The target is a DUF4105 domain-containing protein from Bacteroidota.

Target sequence: MIHVRIFHGSFTKPFSGDKHRELGGLFGGHVAVQIYDRVYGFYYADRNNIHIFPNPTHKSAIFQNQSLQEWEDIVKHKKETIISIRATEEEKQQMLAFYQRNLESPQWDYSFWGERCASNCHRLLTDFNKVSGGSRFLKAFFPGQLIATLKREAKNRGYLVRTKPGDSRRIWA

Starting minibinder sequence: MSYEEKVKKLDEFREEEKKKTRKVLEELAKKGKTEITKEDMEEPTEEMEKNLKEFIKKYIIDDEELIDDAEEFLGDFKNPQ

Backbone model:
């Protein structure tokens, strides 16, 4: 099995304890993929700013690889949705190869209108026929959009969905 | 309205707000910006919040799960990842 782990965002301290605490990191959600005991993600690298559109010649993007324990410590008190998806050992090795290539050299820039943590995960899942709609124009841009998409796919495909309660963002009480 | 009709309305709302957001970003780009800050997004976020409140009240006020999904969309917009 692989696990899509979606941190719903909050106004409290962000996950990973990294240098991305400004504009997005303090308040935003994040999407990551657990394969075995490792958690992989895609994120912007510039601490203060996000590119409007993709900049292929001056990318400000990183891929992340952290232990499951590090991830769980960061999201301990945060709202998290976890979607468990069946994958063969061959599929998991192919996904790991994808992440390894991108850890060395990101294939995409991170931008507001472009590739983001949620859309990158959606693309990966679509490429492995686990969901649909992850190609360009209909992909989820935001963690919340991916949650909605995967809940619908889970009903049709028998994926396990669980949500850990915790801090989250709301505009209606 | 049926649940399916409410879901369709929410999808349409999200797509319309994304189109508005793209226009805002294009206007910033015309002024020579290549990056955005929190201050750049304050007014668009306030406008989206107003529109979301109106949308919820009109179409999905009786569906707590759909309200949660809509609120997650606004939260993501306020705090892009």
């Amino acid at each position: 099995m692989i696990h899509v782990r979606i941190f719903h965002g909050s106004f409290t301290k962000p996950f990973s304890g990294d240098k991305h605490r400004e504009l997005g990191g303090l308040f935003g959600g994040h999407v990551a993929v657990q394969i075995y005991d490792r958690v992989y993600g895609f994120y912007y690298a510039d601490r203060n700013n996000i590119h409007i559109f993709p900049n292929p010649t001056h990318k400000s993007a990183i891929f992340q690889n952290q232990s499951l324990q590090e991830w769980e410590d960061i999201v301990k008190h945060k709202k998290e949705t976890i979607i468990s998806i069946r994958a063969t050992e061959e599929e998991k090795q192919q996904m790991l190869a994808f992440y390894q290539r991108n850890l060395e050299s990101p294939q995409w820039d991170y931008s507001f209108w472009g590739e983001r943590c949620a859309s990158n995960c959606h693309r990966l899942l679509t490429d492995f026929n686990k969901v649909s709609g992850g190609s360009r124009f209909l992909k989820a841009f935001f963690p919340g959009q991916l949650i909605a998409t995967l809940k619908r796919e889970a009903k049709n495909r028998g994926y396990l969905v669980r949500t850990k309660p915790g801090d989250s963002r709301r505009i209606w009480a | 309205m049926s649940y399916e009709e409410k879901v369709k309305k929410l999808d349409e709302f999200r797509e319309e707000e994304k189109k508005k957001t793209r226009k805002v970003l294009e206007e910033l780009a015309k002024k020579g910006k290549t990056e955005i800050t929190k201050e750049d997004m304050e007014e668009p976020t306030e406008e989206m919040e107003k529109n979301l409140k109106e949308f919820i009240k009109k179409y999905i006020i009786d569906d707590e799960e759909l309200i949660d999904d809509a609120e997650e969309f606004l939260g993501d917009f306020k705090n892009p990842q």

All structures and binding outcomes described here are computed predictions, and none comes from an experiment.

What happens when the binder's leucine 25, in helix 1, is mutated to phenylalanine?

Result: Predicted affinity is higher than for the starting design. Both side chains rest against the target's Ile52, Phe112 and Trp113, and the larger aromatic ring probably fills this hydrophobic patch better. Nearby, binder Thr21 moves from target Phe112 to Trp113. This mutant becomes the best design so far.

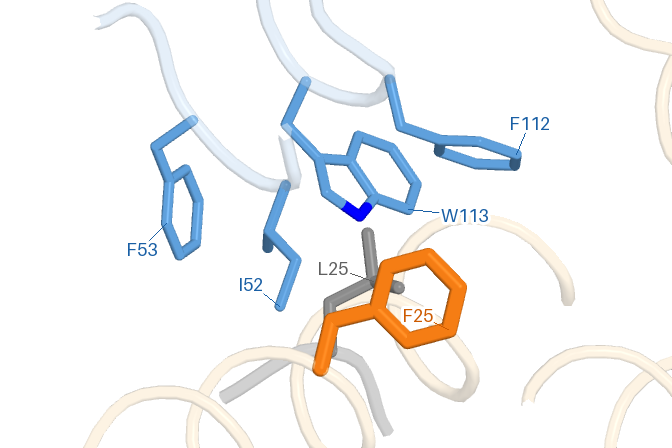
Leucine 25 (gray) to phenylalanine (orange), with target Ile52, Phe53, Phe112 and Trp113 in blue. Only one of the repeated predictions is pictured each time, with dashes for its possible hydrogen bonds; the description keeps to bonds found in a majority of the models.

What does glutamate 35 to lysine do, in the loop after the binder's first helix?

Result: The mutation gives higher predicted affinity and is kept. Either residue touches target Asn49 and His51, but in the starting design the glutamate lies near target Asp46, so reversing its charge may relieve repulsion. Elsewhere, binder Asp11 gains a salt bridge to target Arg152, while helix 2 loses contact with target Trp172.

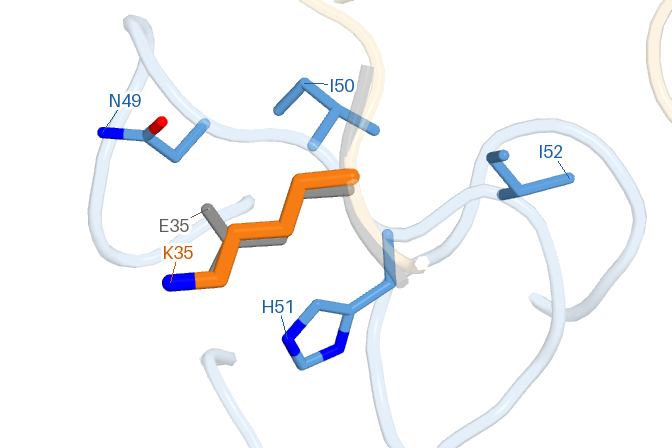
Glutamate 35 to lysine, beside target Asn49, Ile50, His51 and Ile52.

How does a helix 3 mutant with aspartate 68 to isoleucine and glutamate 72 to glutamine fare?

Result: Its predicted affinity is far lower, and it is dropped. Binder Asp68 and Glu72 form salt bridges with target Arg169 and Lys79, respectively. In the mutant, Ile68 finds no lasting partner, Gln72 touches target His8 without the former hydrogen bond, and the binder shifts. Losing negative charge beside basic residues is a plausible cause, though neither mutation is tested alone.

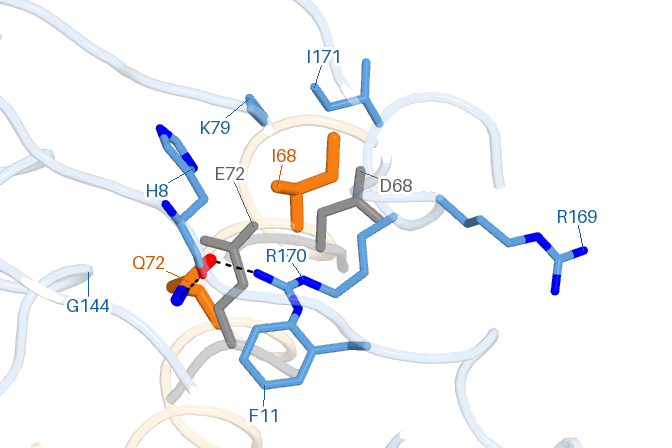
Aspartate 68 to isoleucine and glutamate 72 to glutamine, with target His8, Phe11, Lys79 and Arg169.

What about arginine 14 to glutamine and lysine 19 to leucine in helix 1, with glycine 75 to asparagine in helix 3?

Result: Predicted affinity is higher, and all three are carried forward. Binder Gln14 hydrogen-bonds to target Gln145, which the arginine only grazes. Binder Leu19 lays a hydrophobic side chain against target Phe137, where the lysine has no stable contact. Binder Asn75 meets target Ser10 and hydrogen-bonds to the backbone of Phe27, whereas glycine hardly reaches the surface. Any of these could contribute.

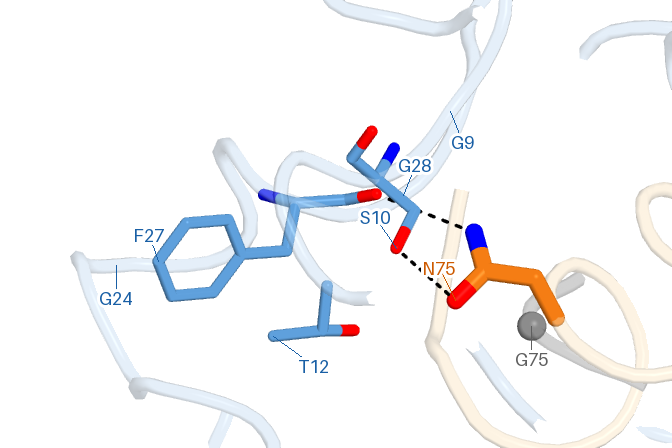
Glycine 75 to asparagine, with target Ser10, Gly24, Phe27 and Gly28.

What follows from isoleucine 56 to tyrosine in helix 2 and aspartate 76 to asparagine in helix 3?

Result: Predicted affinity is much lower, so neither is kept. In the best design so far, Ile56 touches target Phe15, while Asp76 lies against target Phe142 and Pro143 and hydrogen-bonds to the backbone of Gly144. That glycine is near the start of a helix, where exposed backbone amides generally favor a negative charge, so neutral asparagine may fit less well. The mutant cannot be placed reliably on the target, leaving this uncertain.

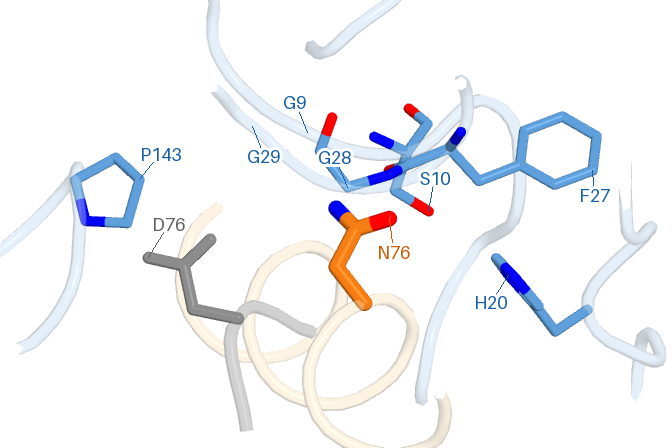
Aspartate 76 to asparagine, overlaid on the earlier design's pose, with target Phe27, Gly28, Gly29 and Pro143.

How does the binder respond to threonine 34 to leucine and asparagine 79 to histidine, both in loops, plus asparagine 75 to leucine?

Result: With far lower predicted affinity, this mutant is set aside. Binder position 34 keeps its backbone hydrogen bond to target Ile52, and binder His79 settles against target Phe27. Binder Leu75 gives up the asparagine's hydrogen bond to that residue's backbone and meets target Arg169 and Ile171 instead. That exchange may be costly, but the contacts do not clearly explain so large a fall.

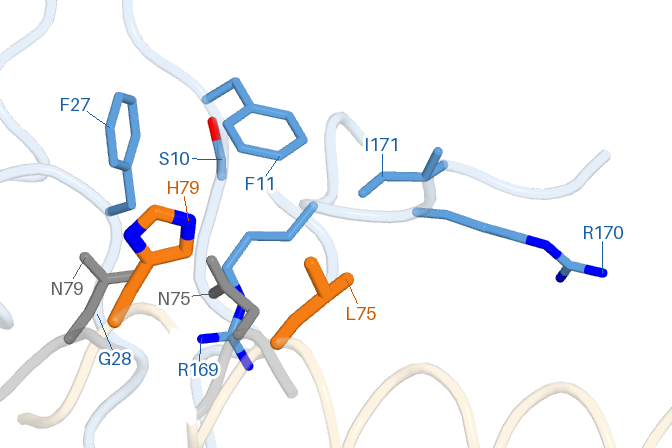
Asparagine 75 to leucine and asparagine 79 to histidine, with target Ser10, Phe27, Arg169 and Ile171.

What if helix 3 takes glutamate 71 to methionine, leucine 74 to phenylalanine and aspartate 76 to proline?

Result: Predicted affinity is far lower, and the best design so far stands. No dependable bound arrangement emerges. Beforehand, binder Glu71 and Leu74 make little or no contact, which points tentatively to position 76. Proline cannot make the aspartate's hydrogen bond to target Gly144, and it tends to disrupt helices.

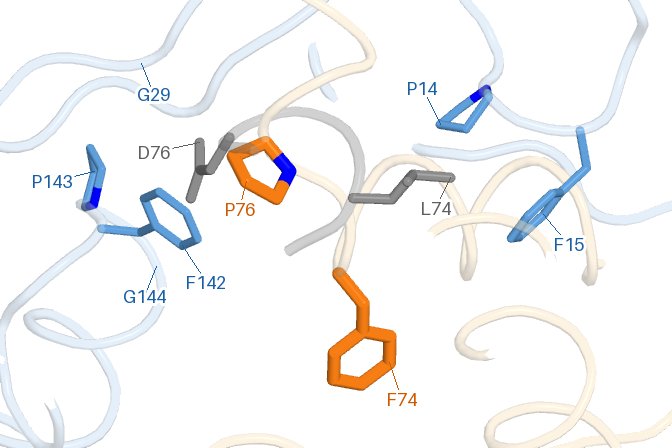
Leucine 74 to phenylalanine and aspartate 76 to proline, overlaid on the earlier design's pose, with target Pro14, Phe142, Pro143 and Gly144.

What is the effect of proline 80 to leucine, in the binder's C-terminal tail?

Result: Predicted affinity is lower, and proline stays. The proline nestles against target Tyr44 and Ile50, whereas leucine contacts target Phe112. Neighboring binder Gln81 rearranges its hydrogen bonds, losing the one to target Tyr110. Proline's rigidity may help hold the tail in place.

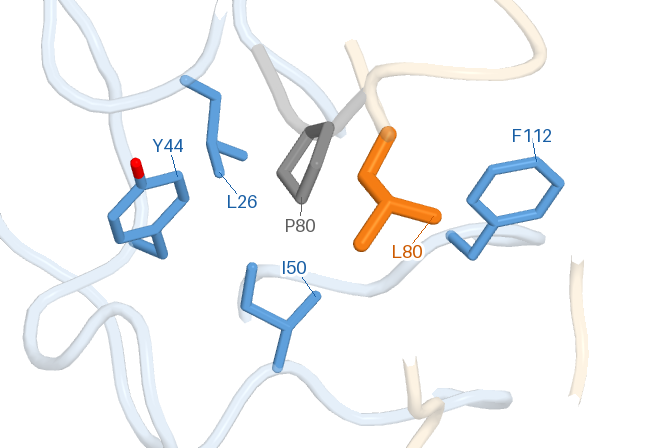
Proline 80 to leucine, with target Leu26, Tyr44, Ile50 and Phe112.

How do isoleucine 67 to leucine and phenylalanine 73 to tyrosine, both in helix 3, work together?

Result: The pair has much lower predicted affinity and is discarded. Binder Leu67 only brushes target Trp172, and binder Tyr73 retains the phenylalanine's contacts with target Phe142 and Gln145. However, the binder moves, and helix 1 loses contacts with target Phe137 and Leu138. The added hydroxyl may be hard to accommodate, although its effect is not isolated.

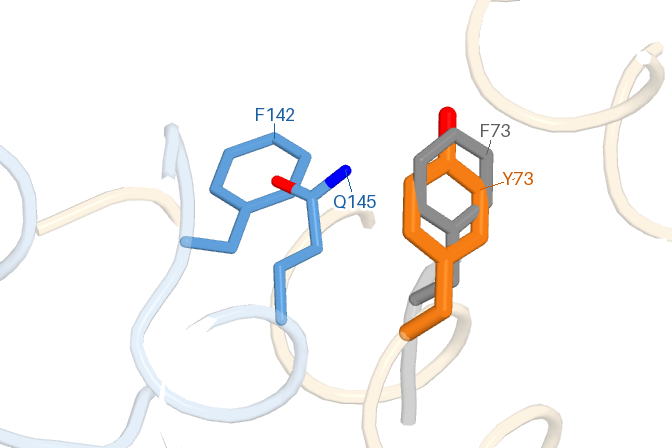
Phenylalanine 73 to tyrosine, with target Phe142 and Gln145.

What comes of aspartate 69 to glutamate in helix 3 and glutamine 81 to leucine at the C-terminus?

Result: Predicted affinity is higher, making this the best design so far. Binder Asp69 has no persistent contact, but the longer glutamate reaches target Ala148 and forms a salt bridge with Arg152. Binder Leu81 trades the glutamine's hydrogen bonds to target His30, Tyr110 and Arg116 for hydrophobic contact with Ile50 and Phe112 and a backbone hydrogen bond to Tyr43. The gain could come from either mutation or both.

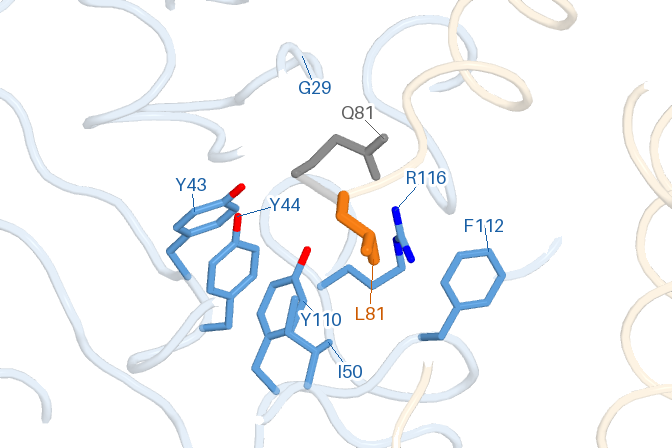
Glutamine 81 to leucine, with target Tyr43, Ile50, Tyr110, Phe112 and Arg116.

What happens with glutamate 71 to tryptophan, aspartate 76 to tyrosine and phenylalanine 77 to methionine, all in helix 3?

Result: Predicted affinity ends up far lower, and none is retained. Binder Trp71 loses the glutamate's salt bridge to target Arg170, and binder Met77 touches target Phe112 in place of Phe142. Binder Tyr76 remains against target Phe142 but lacks the hydrogen bond to Gly144. This fits a need for aspartate at position 76, though that residue is never mutated alone.

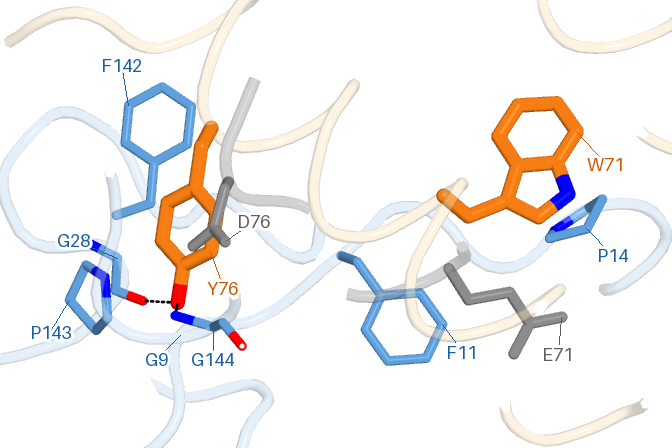
Glutamate 71 to tryptophan and aspartate 76 to tyrosine, with target Phe11, Pro14, Phe142 and Gly144.

What does phenylalanine 73 to leucine do by itself?

Result: It leaves predicted affinity far lower and is rejected. The phenylalanine sits against target Phe142 and Gln145, while the smaller leucine scarcely reaches Phe142. Binder Lys18 and Leu19 also lose contact with target Phe137. Together with the tyrosine mutant, this suggests that the site prefers an aromatic ring without a polar tip.

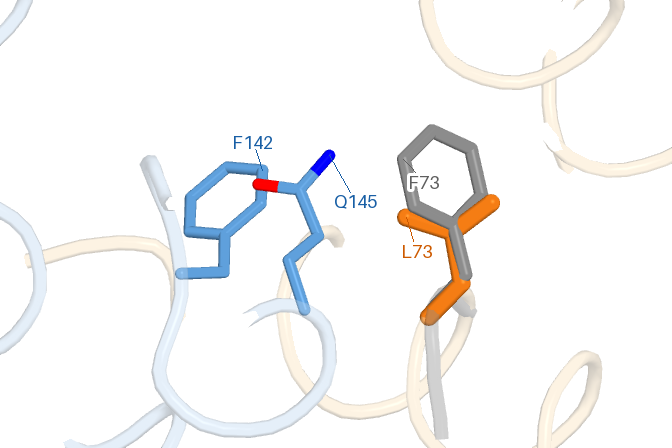
Phenylalanine 73 to leucine, with target Phe142 and Gln145.

How does a mutant with lysine 18 to valine and phenylalanine 25 to glutamate in helix 1, plus glutamate 72 to glutamine, compare?

Result: Its predicted affinity is much lower than that of the best design so far, which remains unchanged. Binder Val18 still touches target Trp113 and Phe137 but cannot make the lysine's hydrogen bonds to Gln145 and the Phe137 backbone. Binder Glu25 hydrogen-bonds to target Trp113, yet loses Ile52 and brings charge into a hydrophobic patch. Binder Gln72 keeps hydrogen bonding to target His8, so the helix 1 mutations may matter more, though all three could contribute.

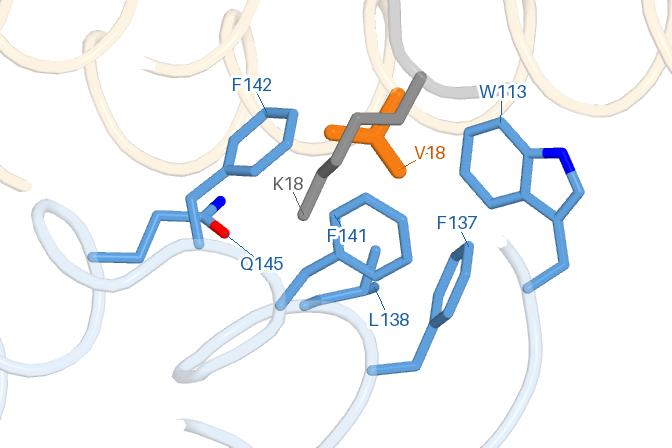
Lysine 18 to valine, with target Trp113, Phe137, Phe141 and Gln145.

What if helix 1 carries arginine 22 to threonine and glutamate 26 to proline?

Result: Predicted affinity is far lower, and both are dropped. The original side chains each reach target Phe53, and neither replacement does, though binder Thr22 still meets target Trp113. Binder Lys18 also loses its hydrogen bonds to target Phe137 and Gln145. Proline may distort the helix, adding to the cost of shorter side chains.

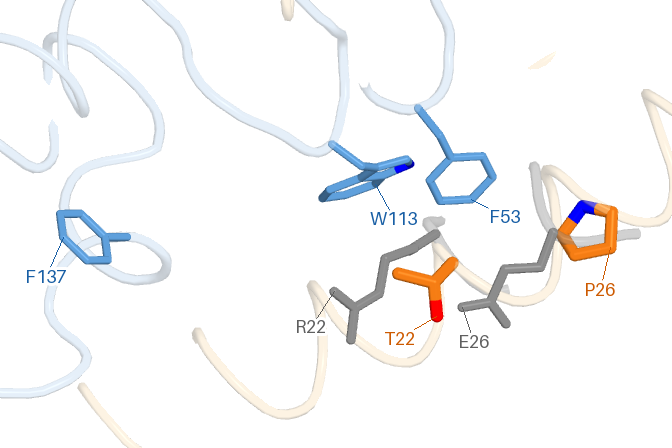
Arginine 22 to threonine and glutamate 26 to proline, with target Phe53, Trp113 and Phe137.

What is the effect of glutamate 71 to isoleucine, in helix 3?

Result: Predicted affinity is essentially unchanged, and the mutation is not adopted. The glutamate forms a salt bridge with target Arg170 and a hydrogen bond to the backbone of Ile171, while isoleucine makes no sustained contact. Those interactions apparently add little, suggesting that the earlier mutants involving this position may have suffered mainly from their other mutations.

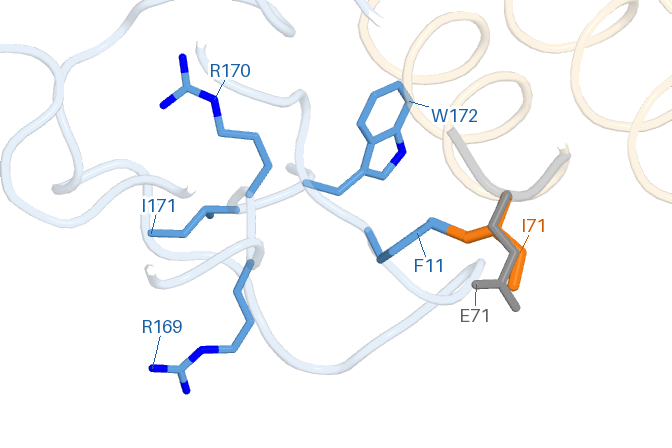
Glutamate 71 to isoleucine, with target Arg169, Arg170, Ile171 and Trp172.

Which design is best overall?

It combines arginine 14 to glutamine, lysine 19 to leucine, leucine 25 to phenylalanine, glutamate 35 to lysine, aspartate 69 to glutamate, glycine 75 to asparagine and glutamine 81 to leucine. Its predicted affinity is far higher than the starting design's, and its interface is modelled with confidence.

Final sequence: MSYEEKVKKLDEFQEEEKLKTRKVFEELAKKGKTKITKEDMEEPTEEMEKNLKEFIKKYIIDDEELIDEAEEFLNDFKNPL

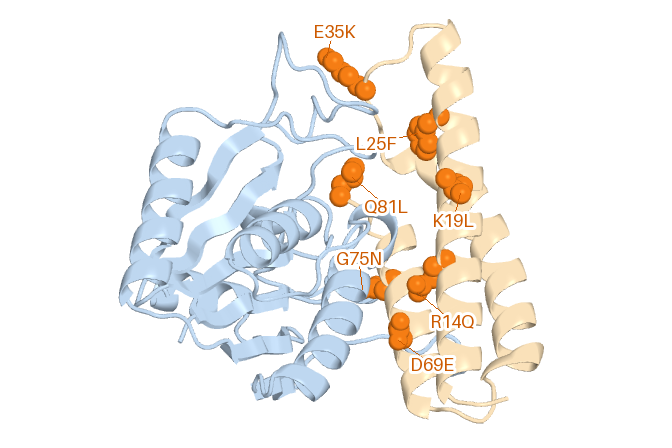
The final complex, with the target in pale blue, the binder in pale orange and the side chains that differ from the start as orange spheres.

What does this target want from a binder?

The predictions favor covering its aromatic patches with helices 1 and 3. Single mutations give the clearest support: phenylalanine at binder position 25 against target Ile52 and Trp113, phenylalanine at 73 against target Phe142, lysine over glutamate at 35, and proline at 80.

Combined mutations suggest, less firmly, acidic side chains at binder positions 68, 69 and 72, aspartate at 76 for the backbone of target Gly144, and hydrogen-bonding side chains at 14, 18 and 75. They also favor leucines at 19 and 81, facing target Phe137 and Phe112 respectively, and side chains at 22 and 26 long enough to reach target Phe53.

The predictions argue against leucine at binder position 73 and, more tentatively, against tyrosine there, a negative charge at 25, replacing Asp76, or putting proline into either of these helices.